# Fitting a nanobody to a short-chain dehydrogenase

This site on a short-chain dehydrogenase from Nostocales poses a mixed chemical problem. A target helix presents greasy leucines among charged side chains, while the neighbouring strand offers backbone groups for hydrogen bonding.

Target: MNSQKVAIITAASRSIGAGCARELAAQGYKVSLLARSKSILELALELSGIATQGSITNFRDLQQLVETTLANFGRIDAVVNSFGDPPRPDLLSISDEMWIENFEMLFLSVVRIARLVTEPMRH

Starting nanobody: QVQLQESGGGLVQAGGSLRLSCAASGSISSDDAYGWYRQAPGKEREFVAGITSDGGTTYADSVKGRFTISRDNAKNTVYLQMNSLKPEDTAVYYCAVAQYRLRPSGNSILLGYKYWGQGTQVTVSS

Co-folded model of the target and the binder:
């Protein structure tokens, strides 16, 4: 019996995230992808995985991602938090709104997905 | 329930062309996505081409520029046009459907490939 491991990759349509998804699939993982871009759907077809078009800053999208992963694959073995922001603009010119968005993207998204996957991954 | 039936396989000389068809029936939607896979003897099944409901396509590197995937939603049929065939393209070719759900919020969910066809043999002689 083949017990395929399952990985969630967030922001997977970017070059680094897509590269991680391709490598994990090549190693025999089933992949569940999240990105805002419609190109994530094409990547999921290529890798024989599943995809949720959504944002890591939207809790309901993260919820959907985890629920869909469990419904289709029944397990979660890894989560790759893929994101990155070029260091622009200048630090002193960053608005409060941009700081809140960066916190949601870089920190809160990781915390939220960790809470969603902790129990499934204990198995 | 979804049924997929491939056709159009056969024997062809290297450099030749074939067009595969995959007719889908049952509980299908025009929003579903489709893929073509192939499996040569002694090898694992590998991705060939995929197409989303809005016409987005993706191809394995080994077939880019030679193969074209397309779909006709009125006939619920997906095609694989295979040109410049090589002996290395010899395999059983499978069609698969991945269910696609477009949510009112604009979120799209692509579910995995649940249904597969029986396959059609393509043999490319040198």
């Amino acid at each position: 019996m083949n017990s395929q491991k399952v990985a969630i990759i967030t922001a997977a349509s970017r070059s680094i995230g897509a590269g991680c998804a391709r490598e994990l699939a090549a190693q025999g993982y089933k992949v569940s992808l999240l990105a805002r871009s419609k190109s994530i759907l094409e990547l999921a077809l290529e890798l024989s995985g599943i995809a949720t078009q959504g944002s890591i800053t939207n809790f309901r999208d993260l919820q959907q991602l985890v629920e869909t992963t469990l419904a289709n694959f029944g397990r979660i073995d890894a989560v790759v938090n893929s994101f990155g922001d070029p260091p622009r603009p200048d630090l002193l010119s960053i608005s409060d709104e941009m700081w809140i968005e960066n916190f949601e993207m870089l920190f809160l998204s990781v915390v939220r997905i960790a809470r969603l996957v902790t129990e499934p991954m204990r198995h | 329930q979804v049924q997929l039936q491939e056709s159009g396989g056969g024997l062809v000389q290297a450099g030749g062309s074939l067009r595969l068809s995959c007719a889908a029936s049952g509980s299908i939607s025009s929003d579903d996505a489709y893929g073509w896979y192939r499996q040569a003897p002694g090898k694992e099944r590998e991705f060939v081409a995929g197409i989303t409901s809005d016409g987005g396509t993706t191809y394995a590197d080994s077939v880019k520029g030679r193969f074209t995937i397309s779909r006709d939603n009125a006939k619920n049929t997906v095609y694989l046009q295979m040109n410049s065939l090589k002996p290395e393209d010899t395999a059983v070719y499978y069609c698969a459907v991945a269910q696609y759900r477009l949510r009112p919020s604009g979120n799209s969910i692509l579910l995995g490939y649940k249904y597969w066809g029986q396959g059609t043999q393509v043999t490319v002689s040198s």

Every structure, contact and outcome here is a computed prediction, not a measurement. Numbering runs sequentially along each chain, and residues belong to the nanobody unless marked as the target's.

## The helix face and strand edge

What happens with Thr58Val and Tyr113Trp? In the CDR2 loop, Thr58 touches target Glu42 and hydrogen-bonds to target Glu46. In CDR3, Tyr113 lies against target Leu45 and Ser48, hydrogen-bonding to that leucine's backbone.

Result: The mutant comes out ahead in the prediction and becomes the running best. Val58 rests against both glutamates, and Trp113 keeps the tyrosine's contacts. Lys114 gains a hydrogen bond to target Asn72, while Tyr37 loses its bond to target Leu45. Better nonpolar cover of the helix may help, through either swap.

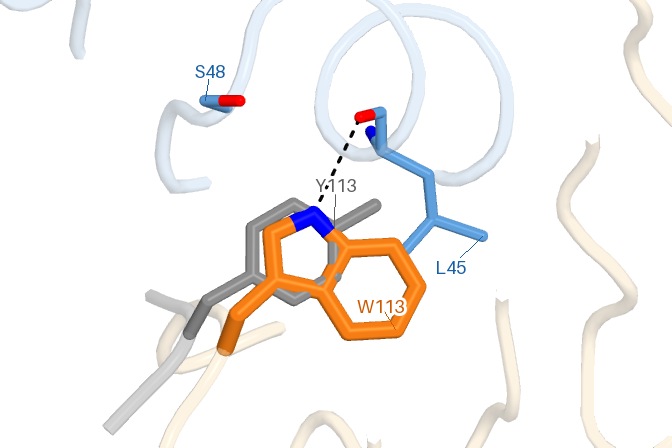
Tyr113Trp beside target Leu45 and Ser48, with the old side chain gray, the new one orange and target residues blue. Throughout, dashed lines are the polar contacts of just the one model drawn; the text follows the consensus of the predictions, so the two can differ.

How do Ser53Gly, Ser105Asn and Ser108Leu fare? Only Ser108 has steady contacts, touching target Leu41 and bonding through its backbone to target Gln53.

Result: The prediction puts this mutant ahead, so all three swaps carry forward. Leu108 has the same partners and the other two still have none, leaving the gain unexplained.

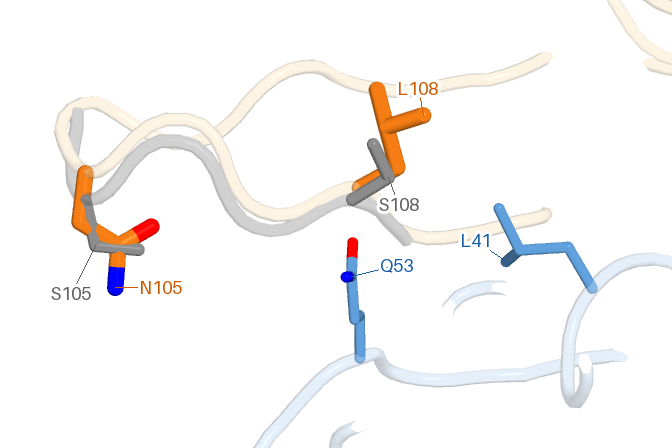
Ser108Leu and Ser105Asn, shown with target Leu41 and Gln53.

## Between helix and strand

What follows from Leu110Phe and Gly112Phe? Leu110 nestles among target Leu41, Ala44, Leu45 and Ala51, pairing backbones with the last. Gly112 grazes target Gly49 and Ile50.

Result: This mutant comes out far behind in the prediction. Phe110 keeps the backbone bond, but the rings meet target Thr68 and Asn72, and Trp113 loses its bond to target Leu45. Together, the two bulky groups probably displace the loop.

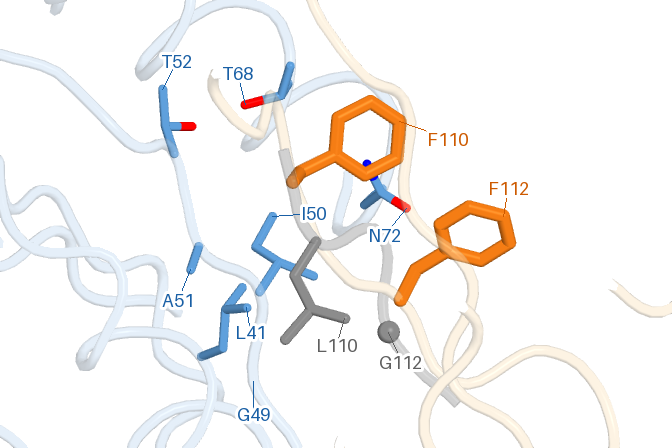
Leu110Phe and Gly112Phe among target Leu41, Ala51, Thr68 and Asn72.

What about Leu110Ile, at that same junction, with Lys114His? In the running best, Lys114 only brushes target Asn72.

Result: The pair lands far behind in the prediction. Ile110 touches target Leu41 and Ile50 but leaves Ala44 and Leu45, and His114 bonds to target Asn72. The Trp113 hydrogen bond moves from target Leu45 to Gly49. Isoleucine's branch near the backbone may distort the loop, though histidine could share the blame.

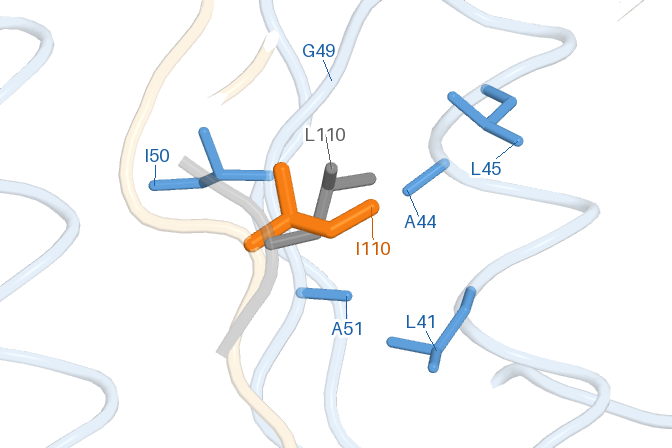
Leu110Ile with target Leu41, Ala44, Leu45 and Ile50.

How does Leu102Arg with Leu110Met compare? Leu102 has no lasting contact, while Leu110 bridges the target's helix and strand.

Result: Ahead in the prediction, this becomes the running best. Met110 trades target Leu41 for Ile50, and Arg102 finds no steady partner. Val58 and Tyr100 now reach target Leu45, and Tyr100 bonds to the backbone of target Leu41. Closer seating on the helix may explain the gain, but neither swap is tested alone.

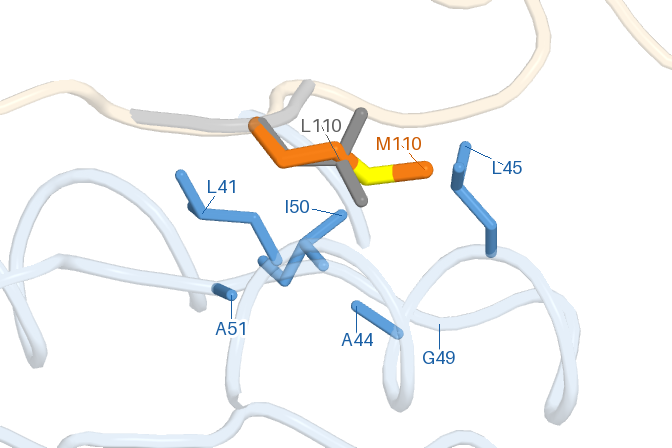
Leu110Met amid target Ala44, Leu45, Ile50 and Ala51.

What do Thr57Lys and Met110Gly change? Thr57 skims target Glu42, and Met110 contacts target Ala44, Leu45, Ile50 and Ala51.

Result: The prediction is about level, and the running best stays. Lys57 remains peripheral. Gly110 gives up the packing but retains the backbone bond to target Ala51, suggesting that this side chain is dispensable.

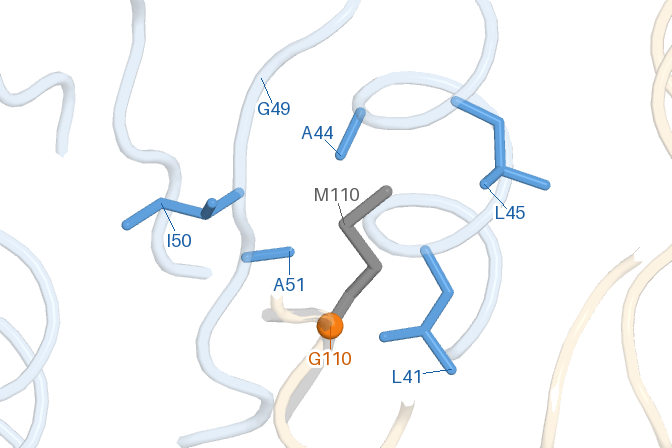
Met110Gly near target Ala44, Leu45, Ile50 and Ala51.

What if Gln99Glu accompanies a reversal, Met110Leu? Gln99 lacks a steady partner, and Met110 reaches from target Leu45 to Ile50.

Result: The mutant roughly ties in the prediction and is not kept. Glu99 stays unengaged, Leu110 misses target Ile50, and Phe47 and Val58 let go of target Leu45. Methionine itself therefore seems to offer little over leucine.

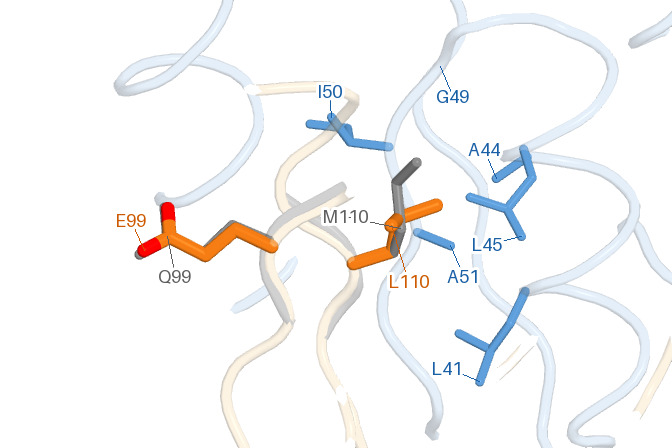
Met110Leu and Gln99Glu, drawn with target Ala44, Leu45 and Ala51.

## Around the helix leucines

Where do Val58Tyr and Ile109His lead? Val58 sits against target Glu42, Leu45 and Glu46, and Ile109 against target Gln64.

Result: The prediction places this mutant far behind. Tyr58 touches only target Glu42, His109 adds target Thr52, and Ala33, Tyr37 and Tyr100 lose contacts. The ring at 58 may fit the helix poorly, although the histidine's effect cannot be separated.

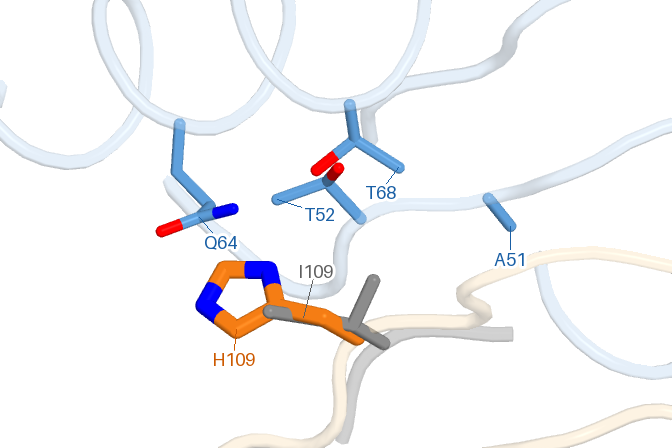
Ile109His beside target Thr52, Gln64 and Thr68.

How do Gly56Leu and Met110Phe perform? Gly56 hardly reaches target Glu42, while Met110 fills the junction of helix and strand.

Result: They come out about even in the prediction and are set aside. Leu56 meets target Glu42, and Phe110 lies against target Ala44, Leu45, Gly49 and Ile50. Phenylalanine apparently can fit here, which points to Gly112Phe, or the combination, in the earlier setback.

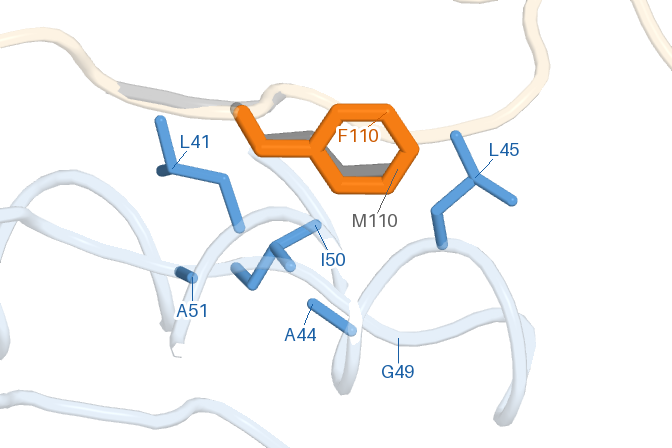
Met110Phe among target Ala44, Leu45, Gly49 and Ile50.

What comes of Gly56Asn and Tyr100Gln? Gly56 grazes target Glu42, while Tyr100 covers target Leu41 and Leu45 and bonds to the former's backbone.

Result: Little changes in the prediction, so the running best stands. Gln100 scarcely touches target Leu41, but Met110 now reaches it, and Asn56 and Thr52 contact target Glu42. These additions may offset the lost ring.

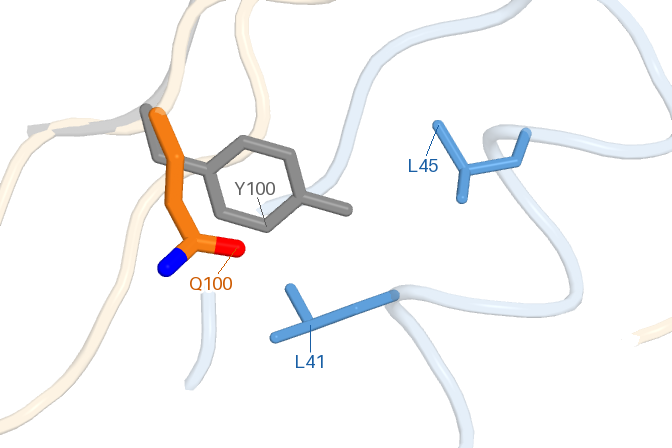
Tyr100Gln next to target Leu41 and Leu45.

## Along the strand

What is the effect of Asp54Glu and Leu108Pro? Asp54 forms a salt bridge with target Lys38. Leu108 touches target Leu41 and bonds through its backbone to target Gln53.

Result: This mutant comes out behind in the prediction. Glu54 keeps the salt bridge, but Pro108 retains only part of the hydrogen bonding, and Tyr100 loses helix contacts. Proline's lack of a backbone NH is a plausible cause.

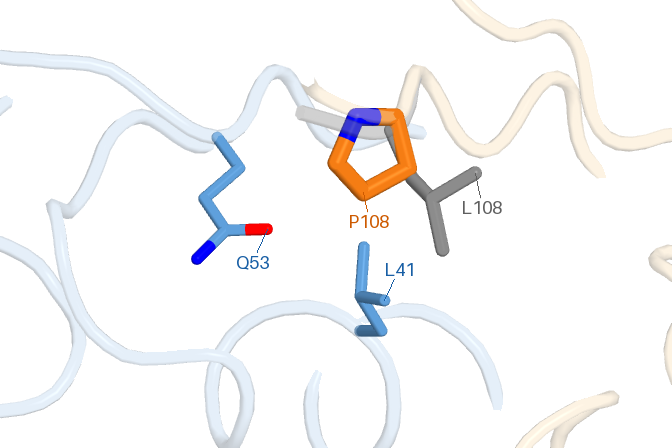
Leu108Pro with target Leu41 and Gln53.

And Gly56Trp with Leu108Ile? Gly56 sits at the fringe of target Glu42, and Leu108 links target Leu41 and Gln53.

Result: In the prediction, the pair falls behind. Ile108 preserves the leucine's contacts. Trp56 covers target Glu42 and Leu45, while Phe47 loses target Leu45 and Glu46, so the large indole may crowd its neighbours.

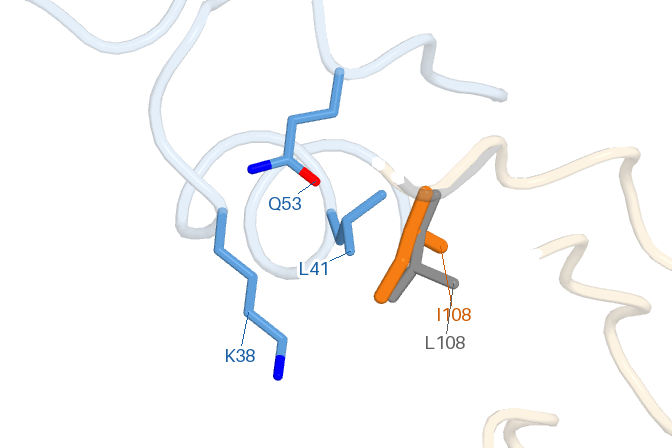
Leu108Ile near target Lys38, Leu41 and Gln53.

How do Ala33Pro, Arg101Pro and Leu108Glu compare? Ala33, in CDR1, touches target Leu45, Arg101 brushes target Gln64, and Leu108 rests on target Leu41.

Result: The trio finishes far behind in the prediction, despite a new salt bridge from Glu108 to target Lys38. Pro33 still touches target Leu45, but Tyr100 no longer does, and Pro101 has no steady contact. The prolines may constrain the loops unfavorably.

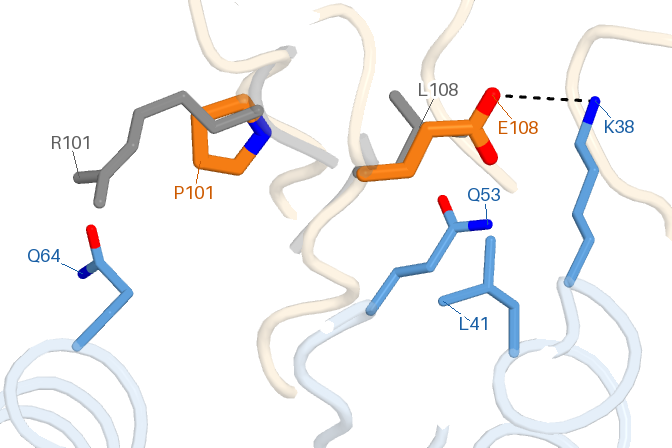
Leu108Glu and Arg101Pro with target Lys38, Leu41, Gln53 and Gln64.

What do Arg101Leu and Asn107Lys do? Arg101 skims target Gln64, while Asn107 lies against target Gln53 and bonds to its backbone.

Result: The mutant draws roughly level in the prediction and is not adopted. Leu101 has no lasting partner, and Lys107 keeps the packing without the hydrogen bond, which therefore seems optional.

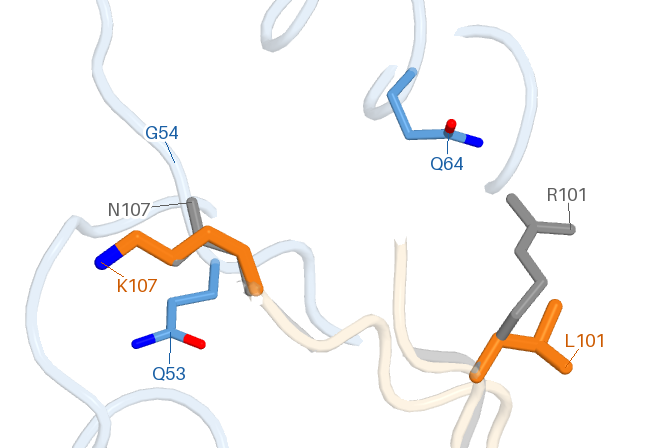
Asn107Lys and Arg101Leu beside target Gln53, Gly54 and Gln64.

## The rim around target Leu45

What happens with Ala33Phe, Val58His and Trp113Arg? All three existing residues touch target Leu45.

Result: The mutant comes out far behind in the prediction, and the nanobody shifts on the target. Phe33 contacts target Leu41 and Leu45, but His58 only grazes target Glu42, and Arg113 target Ala71 and Asn72. Added bulk and polarity probably break up the nonpolar rim, with no single swap isolated.

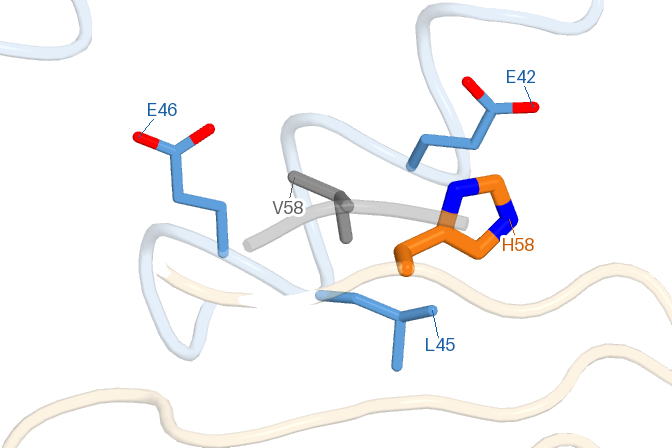
Val58His with target Glu42, Leu45 and Glu46.

## What this target wants

The best design overall combines Ser53Gly, Thr58Val, Leu102Arg, Ser105Asn, Ser108Leu, Leu110Met and Tyr113Trp. It comes out far ahead of the start in the prediction, with a confidently modelled interface.

Final nanobody: QVQLQESGGGLVQAGGSLRLSCAASGSISSDDAYGWYRQAPGKEREFVAGITGDGGTVYADSVKGRFTISRDNAKNTVYLQMNSLKPEDTAVYYCAVAQYRRRPNGNLIMLGWKYWGQGTQVTVSS

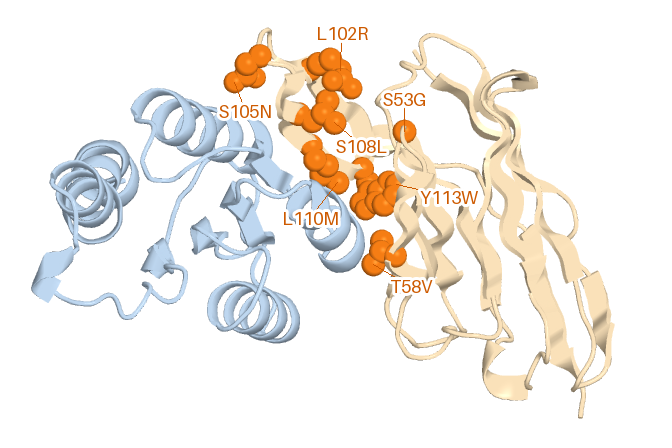
The final complex, with the target pale blue, the nanobody pale orange and side chains that differ from the start as orange spheres.

The predictions favor a largely nonpolar rim around target Leu45: small Ala33, compact Val58, and aromatic Phe47 and Trp113. Tyr100 joins it but appears replaceable. They also favor backbone pairing from positions 108 and 110 to target Gln53 and Ala51. Leucine suits 108, while 110 accepts methionine, leucine, glycine or, in one setting, phenylalanine. At the edges, Asp54 and Arg103 complement the charges of target Lys38 and Asp61.

The predictions argue against rings at 58, tryptophan at 56, isoleucine at 110, bulk at 112, arginine at 113 and prolines in the contacting loops. Each of these warnings is tentative, because every swap is tested alongside others.